Target, a response regulator from Pseudomonadota: MLFGRKTPRLKRILVVEDEPLVAFDNEHLLGDAGYTVVATVDRVTDAVRVIETDGLDLVLSDVRLSGDGDGLDVARAAQARGVPLLFVTGTCPMDAAAISVGCLAKPYSPRDLLAAIEAVEAKVVGDRIRRRPPGLQLFD

Starting minibinder, 84 residues: GLRAELRRIGLSDEAIEWSLNIVANISFRGYQRIFDDGMARYRAAMANRSESDSAAHNREKFGKALPLFRARYRYLRARDRRQR

Computed backbone of the complex, before any changes:
Amino acid sequence: MLFGRKTPRLKRILVVEDEPLVAFDNEHLLGDAGYTVVATVDRVTDAVRVIETDGLDLVLSDVRLSGDGDGLDVARAAQARGVPLLFVTGTCPMDAAAISVGCLAKPYSPRDLLAAIEAVEAKVVGDRIRRRPPGLQLFD
Amino acid sequence: GLRAELRRIGLSDEAIEWSLNIVANISFRGYQRIFDDGMARYRAAMANRSESDSAAHNREKFGKALPLFRARYRYLRARDRRQR
């Protein structure tokens, strides 16, 4: 069994990722785990549109994106709407603590991605974090 | 091997490592479901001739992913046959 199903507390996720295979795999991985991927987008303008027009519980964003701007612009838009954002990046941005819930370092496994989302879920709802995967940094 | 094929297709180093982690943690039978879903979504994206930004994005996403779907499928099928 690749990934089990559960009933997540944070259900509606936006994926901001400019690598097509990673975007596809994330969509399938998260769907199998019981999340709803509202959209996968590869640029700031599309991400901001979804953040402003859809109900979202979490944004997963790379820092480097197609087109103008980067994931920091996405994080500022998410913050303005009260939507938690987790960066997925090789190097956590210096300003990440001010605009996001944390960073998940690359490289990561699909299992570590799911564990990171569960940890963010627990943090956001005020529950005890049961497991922190390698490479996850959460901000207070 | 699979790493070299993924590099020839043009994946970034990050996407290659991601794909290798997927294949290391899945059986061919498990991947078959993912592959069939990916192919169905690919066909739907290519059949949608709308000029909207979201339809264009889906066509590009799945079009670029197709050789990668196939490379992983072939690799996992070959691995599965060796284990029978």

The site centers on a helical stretch of the target, where nonpolar Pro20, Leu21, Val22 and Phe24 lie beside Asp25, Glu27 and His28. Nearby target loops carry Glu19, Asp42, Arg43 and Lys106. All structures and outcomes here are computed, not measured. Each step makes one substitution in the parent, the best binder so far.

## Step 1: Leu11

Q: Binder Leu11, in a loop, grazes target Leu21. Would glutamate in its place make a stronger or weaker candidate?

A: Neither; predicted binding seems equivalent, and the parent stays. Glu11 lies near the like charge of target Glu19, at no apparent cost.

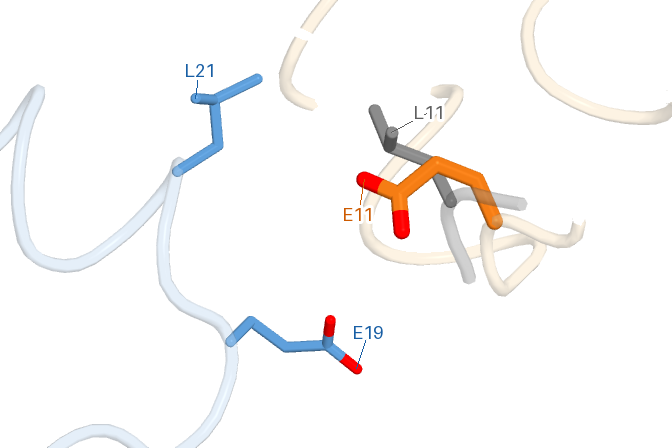
Glutamate (orange) in place of Leu11 (gray), with target Glu19 and Leu21 (blue). Only one of the repeated predictions is pictured each time, with dashes for its possible hydrogen bonds; some don't hold up in repeat predictions, and the text doesn't count them.

## Step 2: Phe69

Q: Binder Phe69, in helix 4, rests against target Leu21 and Phe24. Hypothetically, would tryptophan in its place make binding worse or better?

A: Neither, by prediction, so the parent stands. Trp69 keeps the Phe24 contact but loses Leu21, so the larger ring appears to offer no net gain.

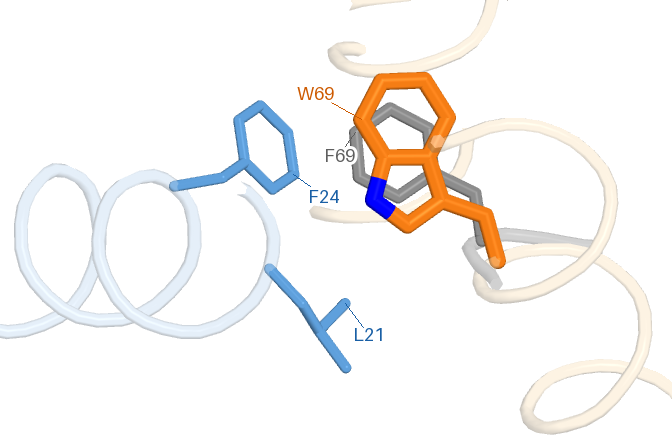
Tryptophan in place of Phe69, with target Leu21 and Phe24.

## Step 3: Ile26

Q: Binder Ile26, in a loop, makes no lasting target contact. Does methionine in its place leave binding unchanged?

A: Yes, predicted binding is about the same, probably because Met26 also fails to engage the target. Isoleucine stays.

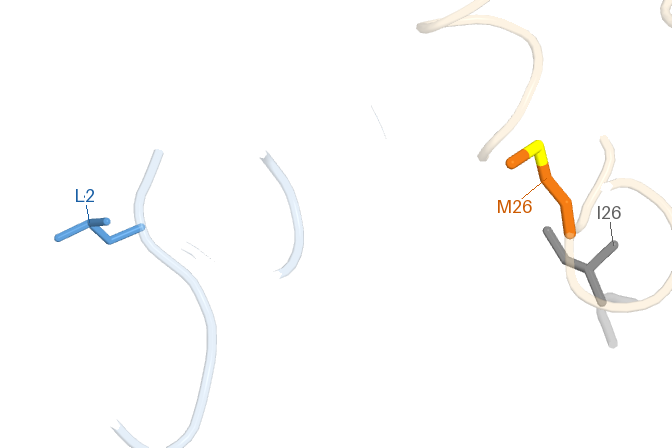
Methionine in place of Ile26, with target Leu2.

## Step 4: Phe62

Q: Binder Phe62, in helix 4, brushes target Phe24. Could methionine in its place cost some grip?

A: No, the modelled grip tightens, and this variant becomes the parent. Met62 has no consistent target contact at this stage. Binder His57 now meets target Arg43, while binder Lys61 loses its hydrogen bond to target Thr40. These shifts do not clearly explain the gain.

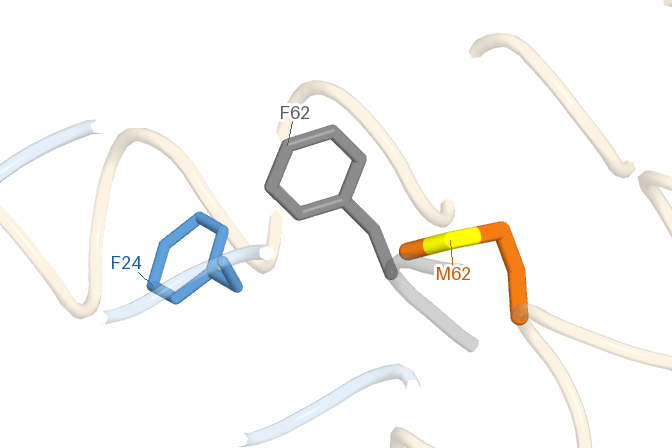
Methionine in place of Phe62, with target Phe24.

## Step 5: Asp37

Q: Binder Asp37, in helix 3, lies against target Phe24 and His28 and hydrogen-bonds to the histidine. Is isoleucine in its place expected to enhance or reduce affinity?

A: It is expected to reduce it, and aspartate stays. The variant cannot be placed reliably on the target, perhaps because isoleucine's side chain cannot hydrogen-bond.

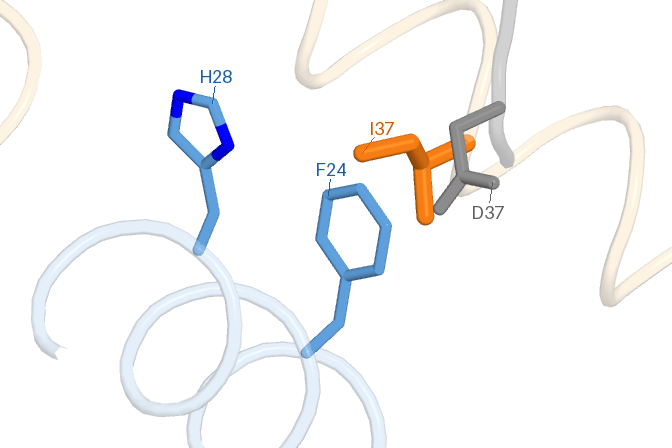
Isoleucine in place of Asp37, with target Phe24 and His28.

## Step 6: Arg41

Q: Binder Arg41, in helix 3, touches target Phe24 and forms a salt bridge with target Glu27. Would aspartate in its place make a stronger or weaker candidate?

A: Far weaker, the prediction suggests, so arginine stays. The binding arrangement becomes uncertain. Aspartate presumably turns attraction to Glu27 into repulsion.

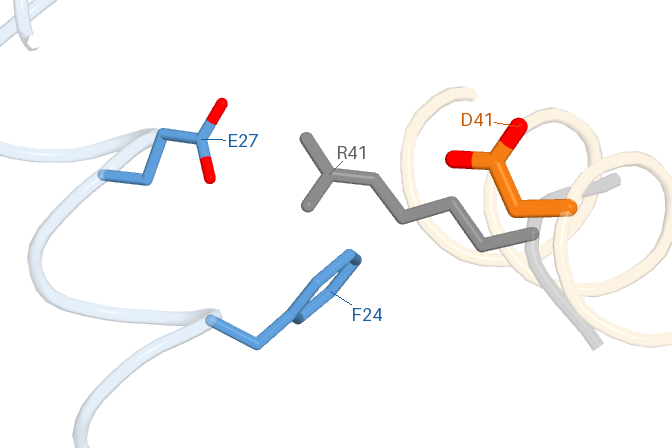
Aspartate in place of Arg41, laid onto the parent's pose, with target Phe24 and Glu27.

## Step 7: Arg41

Q: Would glycine in place of Arg41, the partner of target Phe24 and Glu27, make binding worse or better?

A: Far worse, as computed, again without a dependable pose. The parent stands. Glycine adds no charge, so losing arginine's contacts may be harmful enough, though glycine can also destabilize a helix.

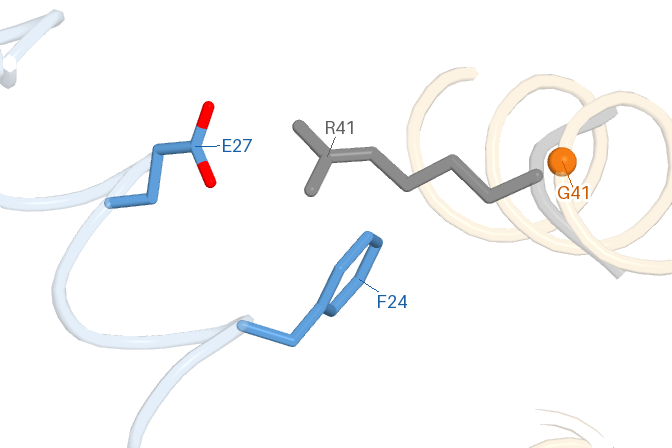
Glycine in place of Arg41, laid onto the parent's pose, with target Phe24 and Glu27.

## Step 8: Asp37

Q: Does proline in place of Asp37, which contacts target Phe24 and His28, leave binding unchanged?

A: No, predicted binding falls steeply, and the parent stays. No trustworthy pose emerges. Proline gives up the hydrogen bond and probably distorts helix 3 too.

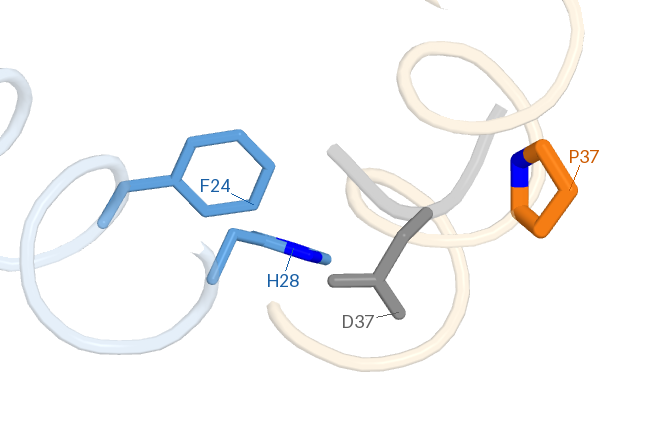
Proline in place of Asp37, laid onto the parent's pose, with target Phe24 and His28.

## Step 9: Asp37

Q: Binder Asp37 touches target Phe24 and bonds to target His28. Could glutamine in its place cost some grip?

A: Yes, the modelled grip loosens, and aspartate is retained. Gln37 still hydrogen-bonds to His28 but misses Phe24, suggesting that aspartate's size or charge also matters.

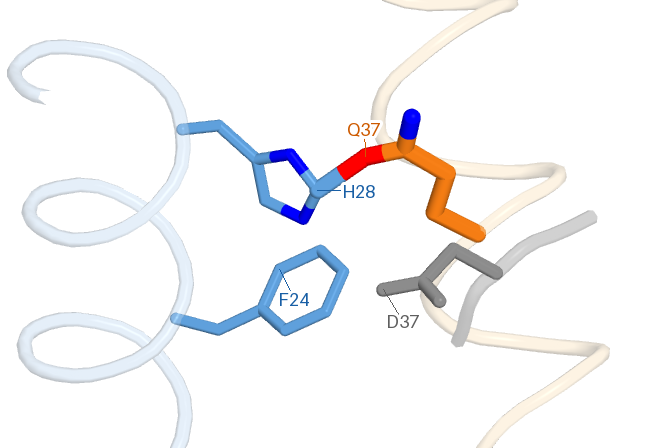
Glutamine in place of Asp37, with target Phe24 and His28.

## Step 10: Ser54

Q: Binder Ser54, in helix 4, has no regular target partner. Is aspartate in its place expected to enhance or reduce affinity?

A: It is expected to enhance it, and is carried forward. Asp54 and neighboring binder Asp53 both gain salt bridges to target Arg43, which likely outweigh repulsion from nearby target Asp46.

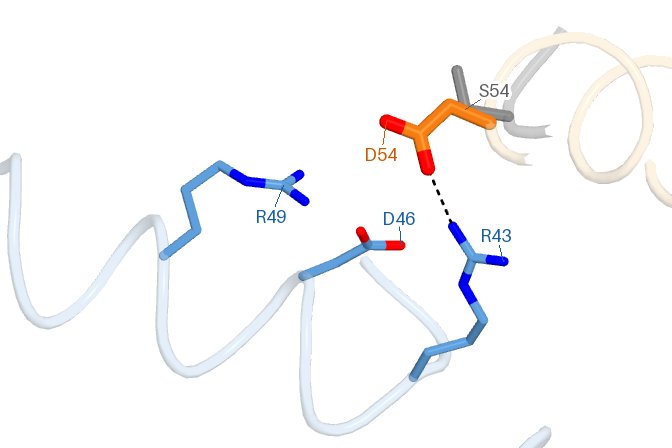
Aspartate in place of Ser54, with target Arg43, Asp46 and Arg49.

## Step 11: His57

Q: Binder His57, in helix 4, sits against target Asp42 and Arg43, hydrogen-bonding to the former. Would arginine in its place make a stronger or weaker candidate?

A: Weaker, by prediction, so histidine stays. Arg57 loses Asp42 and brings positive charge beside Arg43, whose salt bridge to binder Asp53 disappears. Repulsion and lost bonds plausibly share the blame.

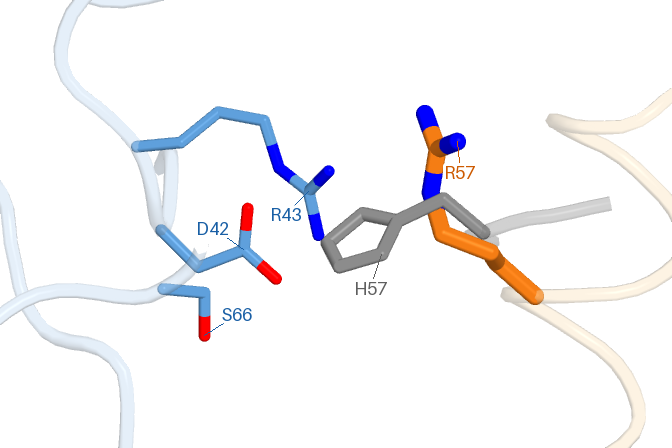
Arginine in place of His57, with target Asp42, Arg43 and Ser66.

## Step 12: Gly38

Q: Binder Gly38, in helix 3, scarcely reaches target Phe24. Hypothetically, would phenylalanine in its place make binding worse or better?

A: Better, as modelled, and this becomes the parent. Phe38 settles against Phe24, and binder Ala65 gains contact with target Pro20. The ring probably fills space that glycine leaves empty.

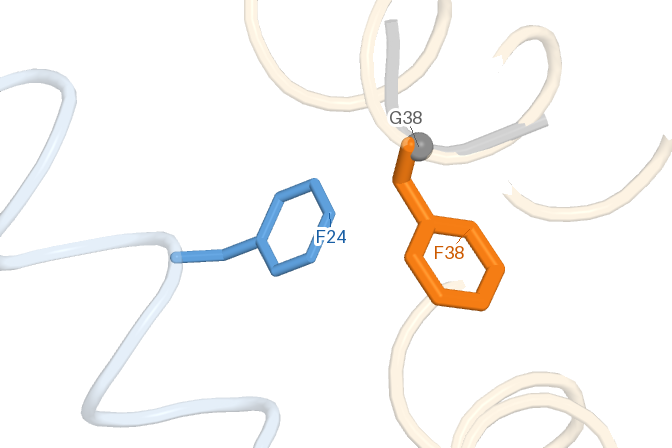
Phenylalanine in place of Gly38, with target Phe24.

## Step 13: Arg72

Q: Binder Arg72, in helix 4, leans on target Leu21 and forms a salt bridge with target Asp25. Does valine in its place leave binding unchanged?

A: No, predicted binding goes up, and valine is kept. Val72 loses the bridge and only skims Leu21. Binder Trp18 trades its hydrogen bond to Asp25 for contact with target Lys106 and Pro107, and binder Asn21 bonds to the backbone of target Tyr108. The smaller residue may let helix 2 reseat.

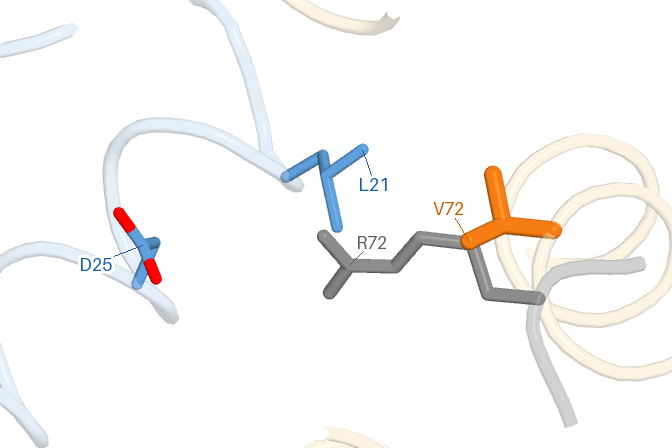
Valine in place of Arg72, with target Leu21 and Asp25.

## Step 14: Phe69

Q: Binder Phe69 now nestles among target Pro20, Leu21 and Phe24. Could tyrosine in its place cost some grip?

A: Yes, the computed grip loosens greatly, and the parent stands. Tyr69 keeps those contacts and even hydrogen-bonds to the Pro20 backbone. Accommodating a hydroxyl in this nonpolar patch may cost more than the bond repays.

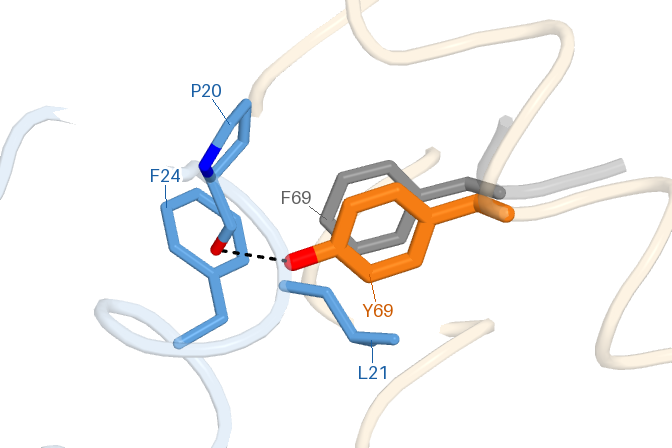
Tyrosine in place of Phe69, with target Pro20, Leu21 and Phe24.

## Step 15: Phe38

Q: Binder Phe38 presses against target Phe24. Is tryptophan in its place expected to enhance or reduce affinity?

A: It is expected to reduce it, so phenylalanine stays. Trp38 still meets Phe24, but binder Ile34 loses target Asp25, and binder His57 loses its packing against target Asp42. The extra bulk may displace other parts of the interface.

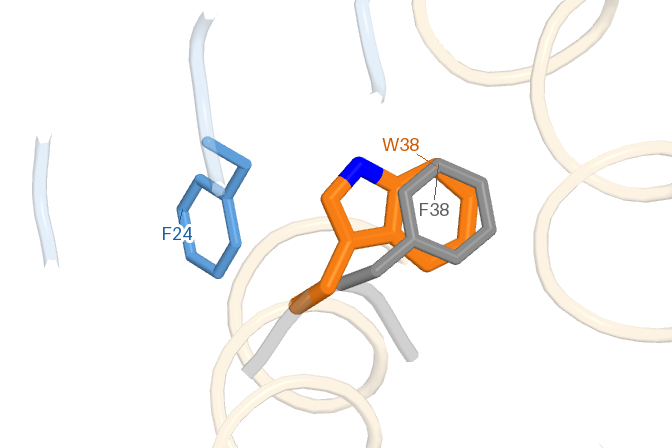
Tryptophan in place of Phe38, with target Phe24.

## Step 16: Trp18

Q: Binder Trp18, in helix 2, contacts target Val22, Lys106, Pro107 and Tyr108. Would asparagine in its place make a stronger or weaker candidate?

A: Stronger, the prediction suggests, and this becomes the parent. Asn18 instead touches and hydrogen-bonds to target Glu19. A small amide may suit this partly polar area better than a bulky ring.

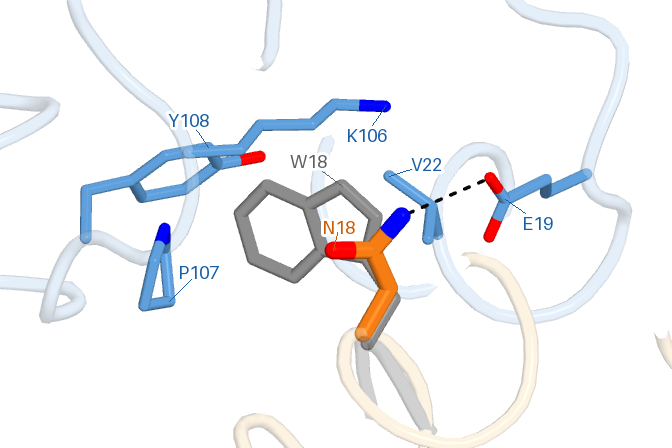
Asparagine in place of Trp18, with target Glu19, Val22, Lys106, Pro107 and Tyr108.

## Step 17: Arg70

Q: Binder Arg70, in helix 4, lacks any persistent target contact. Would glutamate in its place make binding worse or better?

A: Neither, as computed, and the parent stays. Glu70 is also out of contact, which probably explains why reversing the charge matters little.

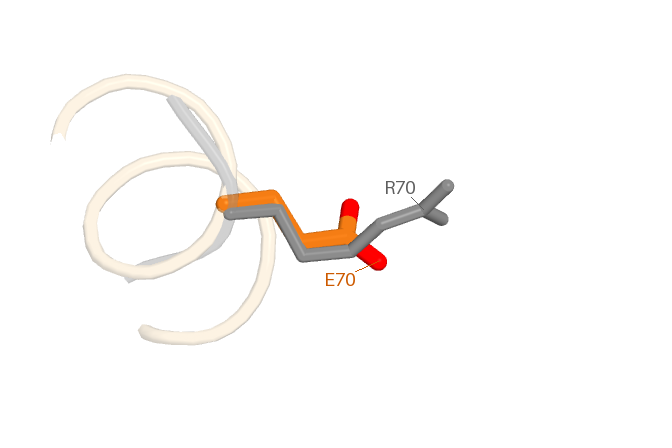
Glutamate in place of Arg70, with no target residue near enough to draw.

## Step 18: Ala15

Q: Binder Ala15, in helix 2, touches target Glu19. Does leucine in its place leave binding unchanged?

A: Yes, predicted binding is essentially unchanged, so alanine stays. Leu15 also touches Glu19, and more nonpolar surface presumably adds little beside an acid.

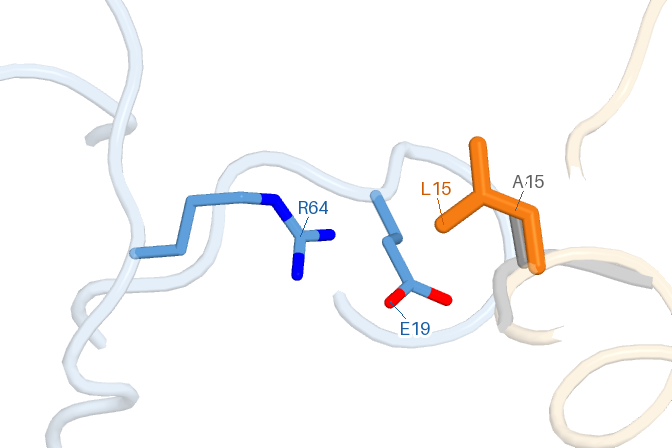
Leucine in place of Ala15, with target Glu19 and Arg64.

## What the target wants

The best design overall is: GLRAELRRIGLSDEAIENSLNIVANISFRGYQRIFDDFMARYRAAMANRSESDDAAHNREKMGKALPLFRAVYRYLRARDRRQR

It carries Asn18, Phe38, Asp54, Met62 and Val72, and is predicted to bind far better than the start, with a confidently modelled interface.

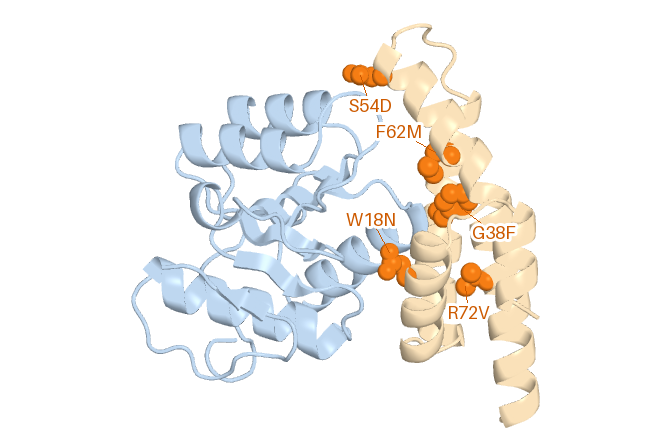
The final complex, with the target pale blue, the binder pale orange and side chains that differ from the start as orange spheres.

The predictions favor well-fitted nonpolar cover for target Pro20, Leu21 and Phe24. Binder Phe38 and Phe69 supply it, joined in the final model by Ile22, Ile34, Met62, Ala65 and Leu68. Around this core they favor matched polar pairs: binder Asp37 with target His28, binder Arg41 with target Glu27, binder His57 with target Asp42, and binder Asp53 and Asp54 with target Arg43. They also prefer small, polar asparagine at binder position 18 and compact valine at 72.

In the binder, the predictions argue against replacing Asp37 or Arg41, and against arginine at 57, tryptophan at 38 and especially tyrosine at 69. They favor a side chain that fits its surroundings over one that merely adds bulk or a hydrogen bond.